A tryptophan in a helix near the N terminus is the most distinctive residue of the site considered here, on a bacterial nucleotidyl transferase of the AbiEii/AbiGii toxin family. The binder is a nanobody of 122 residues. All structures and binding effects described below are computed, and none has been measured.

Target sequence: MRHPDWEKVVSAAARLQRHFPDAVLVGGTAASLHSGHRFSRDADHVLTDLRERFDEVLADLESVAGWKTARIRPPVLILGSLDGIETGIRQLVRCQPLETVEMSCRGERVVVPSLAETLRIKAVLILKRNALRDHVDFAALASSLGHDGTVEAMSSFDSLYPQENGQSATQQLLAQLANPLPGDLGQEGTRIFRGLAEDLQEWSAVRDRCKSVAVALFDGLSGPETFTESPSGRKAAQETKRSTGDD

Starting nanobody: QVQLVESGGGLVQAGGSLRLSCAASGLTVSDYHLGWFRQAPGKEREFVAAINILDVTLYADSVKGRFTISRDNSKNTQYLQMNSLKPEDTAVYYCAASRLGISESPKQWPYWGQGTQVTVSS

Predicted structure:
């Protein structure tokens, strides 16, 4: 498998963003721009308002030289390629806008979620699809933030990603990270990723980082006195209601 | 055994320029994420700029457009070019290195220089 050229991926993303200034580059490429831990070939983007302007966005994309539409799912998804780079535009599925930063690579500027926001996005993807690549990316991003930074980043997780029946996304995540079992974990472990950082070459390293983050989140987010906690989650009923005896 | 040594600090008038250098030994800068932080009197150390092993750069909002981080792998050195300096840029500037990625938190950087003073007079 050919190792992708970072310049081509970043250039395609930057070019897309010149046409759609509100688009934010997400996914494995955004994670890799922050942490440098693996290569990702895709230039996936989100828009806050694709649902409202789907036909306009599609028509504009199809007028861009080098764009090829592969598949659409109105009103929330356009898949294709730009300059041979796989590129998707998706509807942002939360109400609040992403916290963003501008990064530069070889003179190309791209807007991505902040380090903290990229961590939160990978956290919700762990819950949604339980994929190995999201665990790898989450572990790398959490290491870049450190435990204190990770706790701070995740303090808003429940408010940003409300779950059905008032379940806590954070408590569900703690359960996943405490015993991580990605659905696509195979005999090859993390060796399926190209350009993977040396410290992530073994699944056990990714697993142990996830467990360490779970401990840090439990300790840091179980702080003093909280009047309201979400009802226990369906998964093993792990939500713990407690009242710190604050005198 | 890792050593980072800053140079290039000094006194400069507002609107002026300085270039800081950070020479490394005991590590190879091409294998590390590199950064600059600063600390004004009575304040916490704050993030200024970083460059990762892929040459991706990130800047604090307060310096964006005025400062440029770079590195020269052949000299095992990183640089901070500071243009359009303002009195609020007055601080001790520290270079840093890490294998863990770019972080705006000083706690995530295990290797530090001893600092160089930059003073911008109005």
């Amino acid at each position: 498998m050919r190792h992708p050229d970072w310049e081509k991926v970043v250039s395609a993303a930057a070019r897309l963003q010149r046409h759609f200034p509100d688009a934010v580059l997400v996914g494995g490429t955004a994670a890799s721009l922050h942490s440098g831990h693996r290569f990702s070939r895709d230039a996936d983007h989100v828009l806050t308002d694709l649902r409202e302007r789907f036909d306009e966005v599609l028509a504009d994309l199809e007028s861009v030289a080098g764009w090829k539409t592969a598949r659409i799912r109105p009103p929330v998804l356009i898949l294709g390629s730009l300059d041979g780079i796989e590129t998707g535009i998706r509807q942002l599925v939360r109400c609040q806008p992403l916290e963003t930063v501008e990064m530069s690579c070889r003179g190309e500027r791209v807007v991505v979620p902040s380090l903290a926001e990229t961590l939160r996005i990978k956290a919700v993807l762990i819950l949604k699809r339980n994929a190995l690549r999201d665990h790898v990316d989450f572990a790398a991003l959490a290491s870049s933030l450190g435990h204190d930074g990770t706790v701070e980043a995740m303090s808003s997780f429940d408010s940003l990603y409300p779950q059905e029946n008032g379940q806590s996304a954070t408590q569900q995540l703690l359960a996943q990270l405490a015993n991580p079992l990605p659905g696509d974990l195979g005999q090859e472990g993390t060796r399926i990723f190209r350009g993977l950082a040396e410290d992530l070459q073994e699944w056990s390293a990714v697993r142990d980082r996830c467990k360490s983050v779970a401990v840090a989140l439990f300790d840091g987010l179980s702080g003093p006195e909280t009047f309201t906690e979400s009802p226990s989650g369906r998964k093993a009923a792990q939500e713990t209601k407690r009242s710190t005896g604050d005198d | 055994q890792v050593q980072l040594v800053e140079s290039g600090g000094g006194l400069v008038q507002a609107g002026g320029s300085l270039r800081l250098s950070c020479a490394a030994s005991g590590l190879t800068v091409s294998d590390y994420h590199l950064g600059w932080f600063r600390q004004a009197p009575g304040k916490e150390r704050e993030f200024v700029a970083a460059i990762n092993i892929l040459d991706v750069t990130l800047y604090a909002d307060s310096v964006k457009g005025r400062f440029t981080i770079s590195r020269d792998n052949s000299k095992n050195t990183q640089y901070l070019q500071m243009n359009s300096l303002k009195p609020e840029d007055t601080a001790v500037y520290y270079c840093a290195a890490s294998r863990l990625g770019i972080s705006e938190s000083p706690k995530q950087w295990p290797y530090w220089g001893q600092g160089t003073q930059v003073t911008v007079s109005s």

Residues are numbered sequentially along each chain, without an antibody numbering scheme. On the target, the tryptophan, W6, is joined by helical residues S32 to S35, L115 and S143 to L145, the loop residue G36, and a strand from V101 to C105. The nanobody approaches mainly through CDR2 and CDR3. Each design is compared with the reference, the best design up to that point, and replacements are always in the nanobody.

## Design 1: H33Y

With H33Y in CDR1, computed binding goes down sharply. The histidine only grazes target S35, and the tyrosine variant cannot be placed on the target reliably. The larger ring may not fit, though without a dependable model this is conjecture.

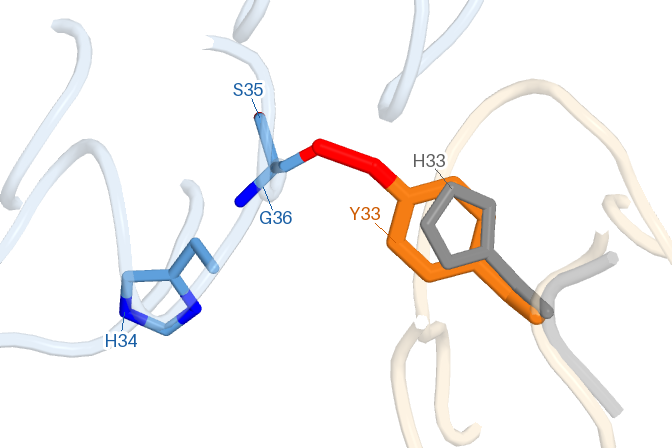
H33Y beside target H34, S35 and G36, with the old side chain gray, the new one orange and target residues blue. Each close-up shows one of several predicted models, with close polar atoms joined by dashes; a bond that most other predictions lack is treated as absent in the text.

## Design 2: L54F

L54F, in CDR2, is predicted to be beneficial. Leucine and phenylalanine both rest against target W6 and G36, so the gain probably lies in the quality of the packing: a broad, flat ring suits a tryptophan and the backbone that a glycine leaves exposed. This design becomes the reference.

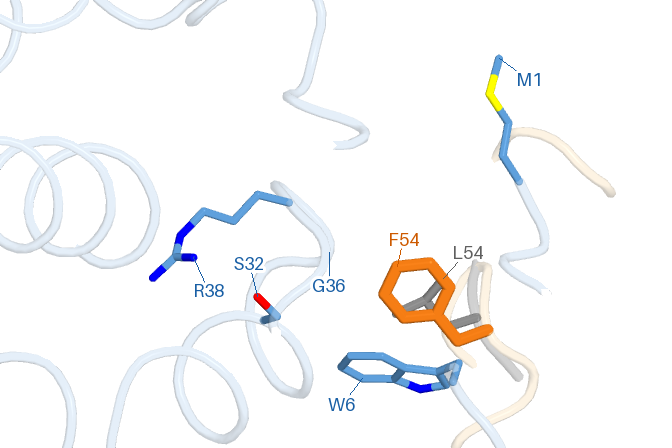
L54F with target W6, S32, G36 and R38.

## Design 3: R99K

The CDR3 replacement R99K is expected to help. Arginine forms a salt bridge with target E198, whereas lysine keeps the positive charge but finds no lasting partner. The contacts do not explain the gain, although they suggest that the bridge is dispensable. K99 is carried forward.

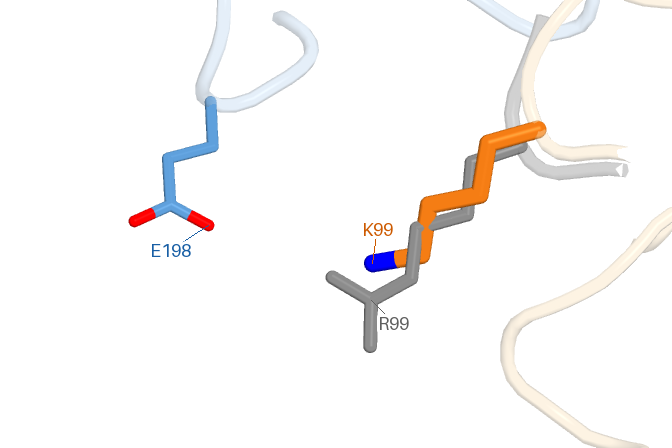
R99K and target E198.

## Design 4: I53F

A design carrying I53F in CDR2 is predicted to bind much worse. Isoleucine brushes target M1 and G36, and phenylalanine makes equally faint contact with H3 and G36. Meanwhile, nanobody H33 loses a hydrogen bond to the backbone of target S35. The ring seems to disturb its surroundings without adding useful packing.

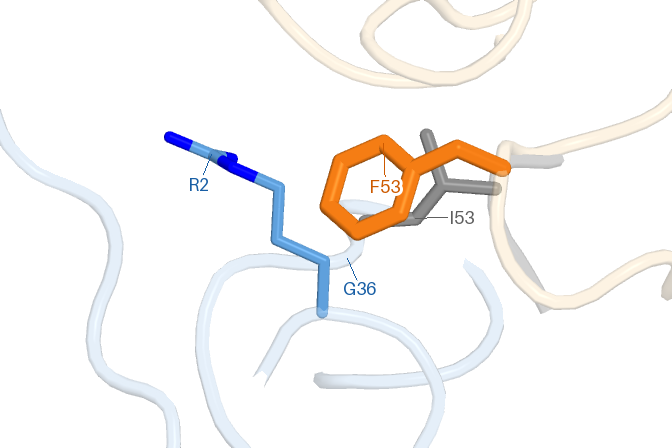
I53F near target R2 and G36.

## Design 5: G101Q

Computed binding goes down with G101Q in CDR3. The glycine lightly contacts target H34, S35 and S144, while glutamine packs against S35, A140 and S143 and hydrogen-bonds to D199. Nanobody D55 and I102 also gain contacts, with target R106 and S35 respectively. However, nanobody H33 loses its hydrogen bond to S35, L100 its backbone bond to S144, and L58 its packing on target V101. Accommodating a side chain here apparently shifts the binder, at a cost that the new contacts do not repay.

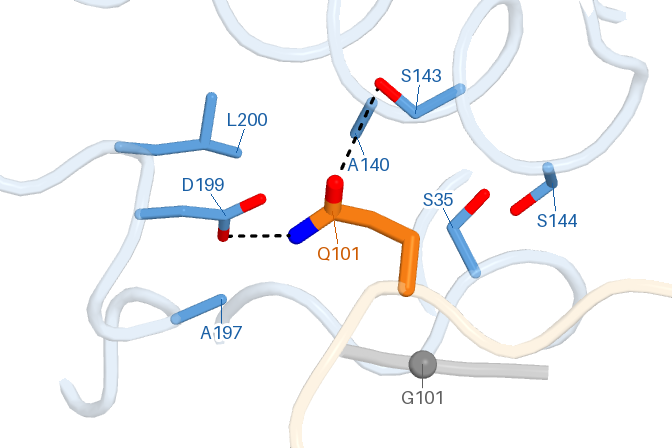
G101Q with target S35, A140, S143 and D199, the old binder superimposed on the new pose.

## Design 6: T57S

T57S, in CDR2, is predicted to be advantageous. Both residues pair backbone to backbone with target S104 in the strand and also hydrogen-bond to its backbone. Removing the threonine methyl group may ease this pairing, but the unchanged contacts offer no direct explanation. S57 enters the reference.

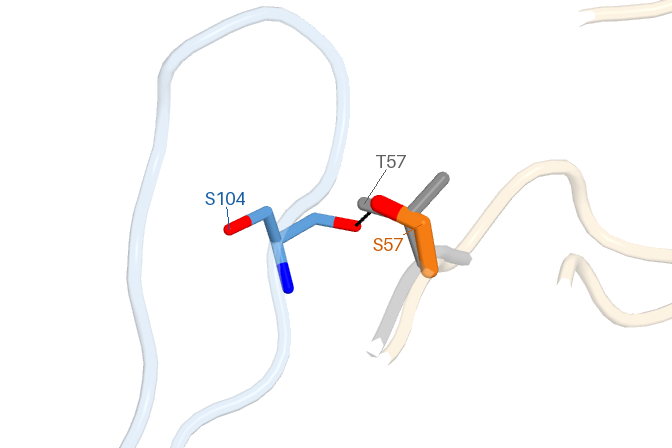
T57S against target S104.

## Design 7: D55G and S103N

Together, D55G in CDR2 and S103N in CDR3 are predicted to make the nanobody bind better. Position 55 stays in marginal contact with target S104 and C105. Asparagine at 103 keeps the serine's hydrogen bond to the backbone of target S144 and adds packing against L115. Elsewhere, framework K64 gains a salt bridge with target E102, and nanobody Q108 loses a hydrogen bond to the backbone of S143. The longer reach of asparagine and the flexibility of glycine could each contribute, and this design cannot separate them. Both are retained.

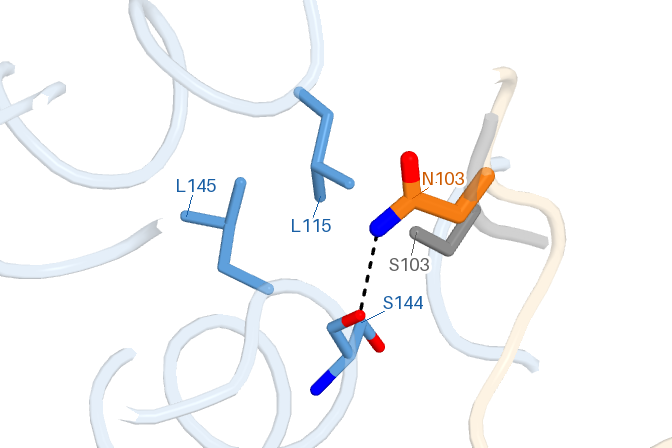
S103N with target L115, S144 and L145.

## Design 8: N52Y

N52Y, in CDR2, is predicted to be severely damaging. Asparagine hydrogen-bonds to the backbone of target L33, and with tyrosine no trustworthy complex emerges. A compact polar group probably suits this close approach to the helix better than a long aromatic one.

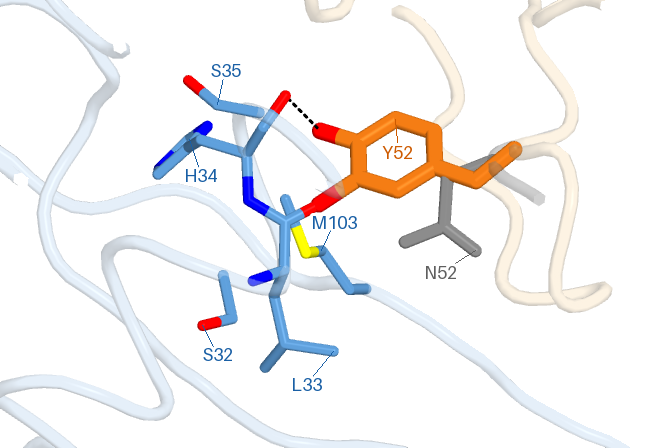
N52Y among target S32, L33, H34, S35 and M103.

## Design 9: F54V

F54V is expected to hurt considerably. In the current reference, the CDR2 phenylalanine covers target W6, S32 and G36. Valine reaches only W6, and neighbouring I53 also loses its packing on G36. A short, branched side chain appears unable to span this patch.

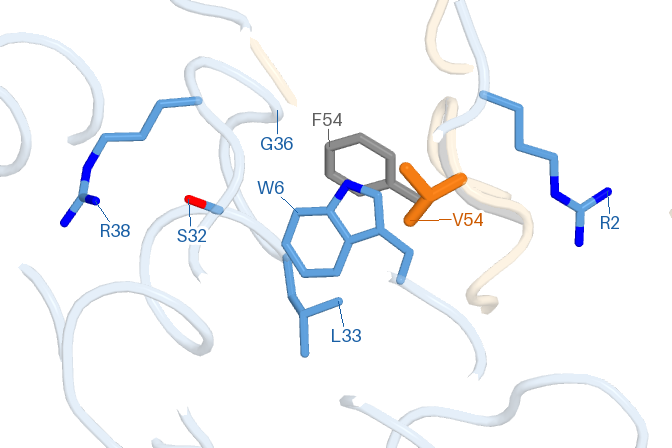
F54V with target W6, S32 and G36.

## Design 10: S30R

The CDR1 replacement S30R is predicted to be neutral. Neither serine nor arginine engages the target persistently, so the added charge presumably remains in solvent. The reference keeps serine.

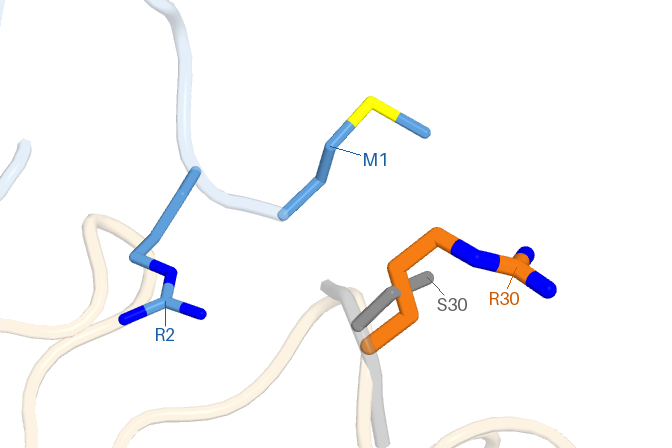
S30R with target M1 and R2.

## Design 11: N103G

With N103G in CDR3, the nanobody is predicted to bind worse. Glycine gives up the hydrogen bond to the backbone of target S144 and retains only a trace of contact with L115. This supports a role for the asparagine side chain, though it does not establish how much of the gain in design 7 came from replacing serine.

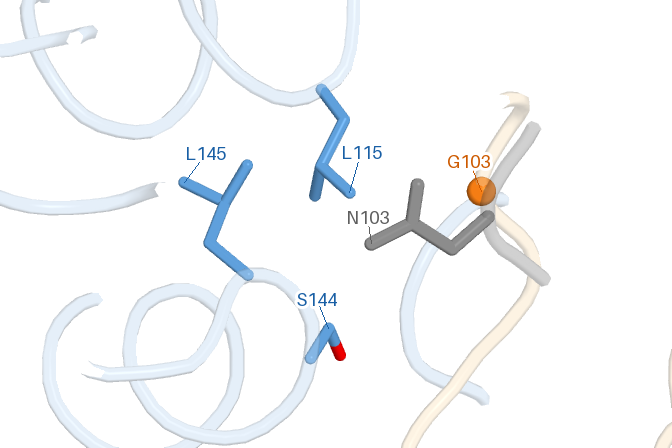
N103G beside target L115, S144 and L145.

## Design 12: F54L

Restoring the original CDR2 leucine, F54L, is predicted to be strongly deleterious. Leucine packs against target M1 and W6 but lacks the ring's contacts with S32 and G36, and nanobody N103 loses its packing on L115. The direction agrees with design 2. The effect is larger here, perhaps because the intervening replacements make the interface more dependent on the ring.

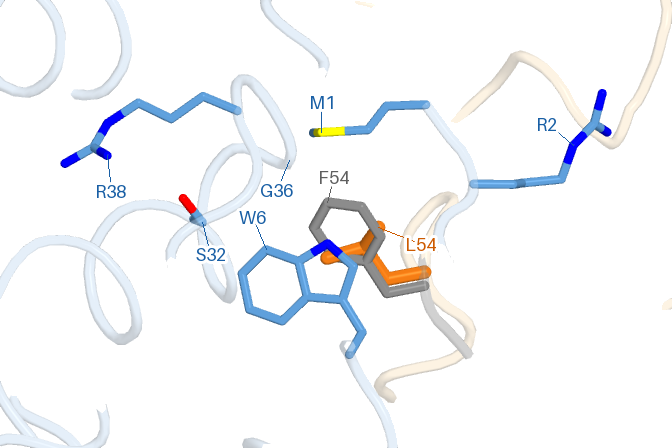
F54L with target M1, W6, S32 and G36.

## Design 13: I102G

Computed binding drops steeply with I102G in CDR3. The backbone hydrogen bond to target H34 persists, so the contacts do not account for the loss. One possibility is that the branched isoleucine holds the loop in shape, while glycine leaves it too mobile.

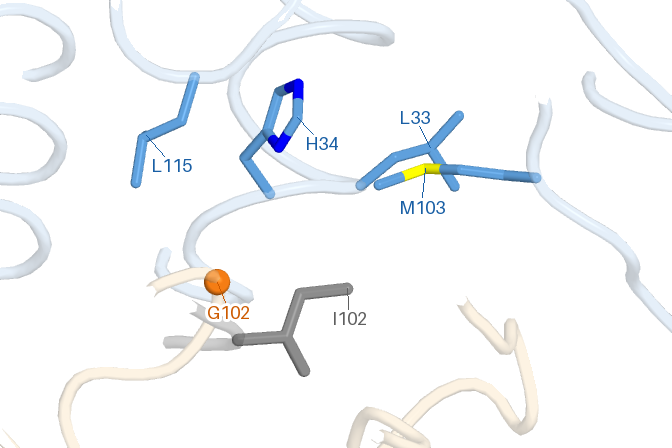
I102G near target L33, H34, M103 and L115.

## Design 14: S30W

S30W, in CDR1, is predicted to be tolerated, with essentially no change in binding. Like serine, tryptophan makes no stable target contact, and new packing between nanobody F54 and target F39 brings no evident benefit. Taken with S30R, this suggests that position 30 lies outside the working interface. The reference is unchanged.

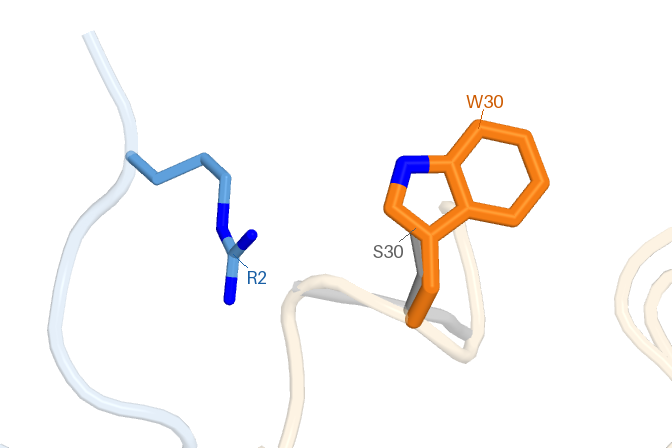
S30W and target R2.

## Design 15: N52M and F54I

The CDR2 pair N52M and F54I is expected to hurt greatly. In the reference, asparagine bonds to the backbone of target L33 and phenylalanine covers W6, S32 and G36; the variant yields no reliable binding geometry. It removes both a polar amide and an aromatic ring, and the loss cannot be assigned to either alone.

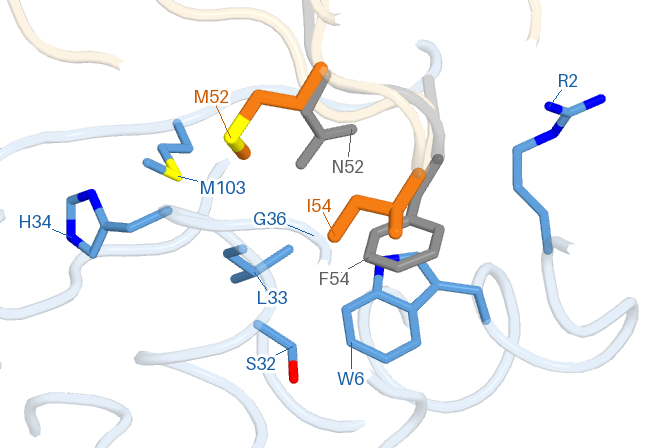
N52M and F54I with target W6, S32, L33 and G36, the variant superimposed on the earlier design's pose.

## Design 16: L58F

L58F, in CDR2, is predicted to bind far worse. Leucine packs against V101 on the target strand, whereas the placement of the phenylalanine variant is too uncertain to interpret. A rigid ring may crowd the strand pairing at adjacent S57.

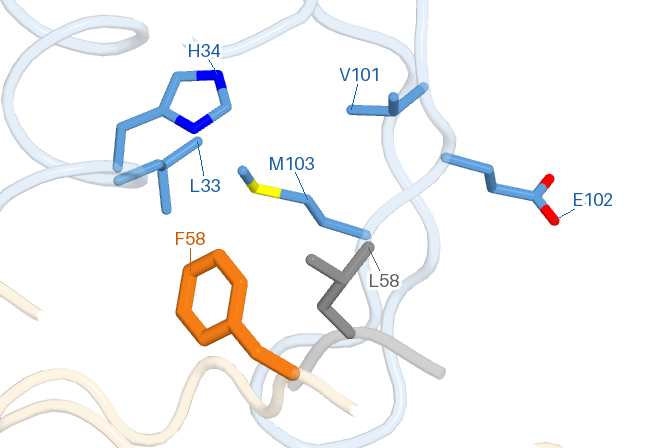
L58F with target L33, H34, V101, E102 and M103.

## The resulting nanobody and its site

The best design overall is design 7, which carries L54F, D55G, T57S, R99K and S103N. It is predicted to bind far better than the starting nanobody, and its interface is modelled with confidence.

Final nanobody: QVQLVESGGGLVQAGGSLRLSCAASGLTVSDYHLGWFRQAPGKEREFVAAINIFGVSLYADSVKGRFTISRDNSKNTQYLQMNSLKPEDTAVYYCAASKLGINESPKQWPYWGQGTQVTVSS

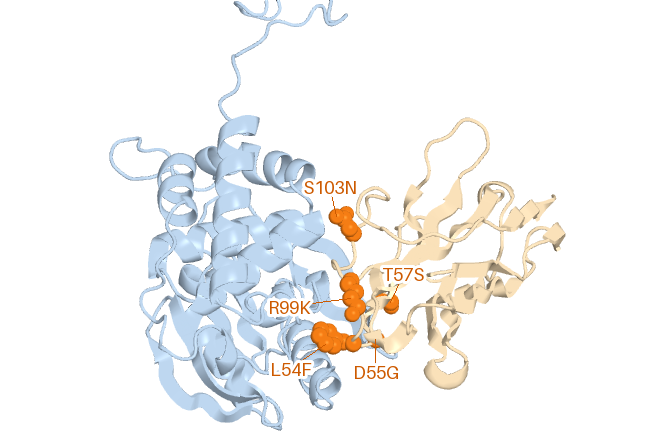
The whole final complex, with the target pale blue, the binder pale orange and the side chains that differ from the start as orange spheres.

The predictions favor a CDR2 that combines hydrophobic packing with hydrogen bonds to the target backbone. Position 54 is best served by phenylalanine, spanning target W6, S32 and G36. Aliphatic residues supply the remaining packing: I53 on target G36, V56 on L33, M103 and C105, and L58 on V101. Small polar side chains suit positions 52 and 57, with asparagine bonding to target L33 and serine to S104. Outside this loop, nanobody H33 bonds to the backbone of target S35, and K64 pairs with E102.

In CDR3, the models favor glycine at 101, isoleucine at 102 and asparagine at 103. This arrangement holds the nanobody backbone against target H34 and S144 and lets the asparagine reach both S144 and L115, while nanobody Q108 packs on L145. The salt bridge to target E198 appears unnecessary, and position 30 is indifferent to the replacements tried.

The predictions argue against larger aromatic residues at 33, 52, 53 and 58, leucine or valine at 54, glutamine at 101, and glycine at 102 or 103. Overall, they favor an aromatic ring at W6 and a close, uncrowded fit along the target's helices and strand.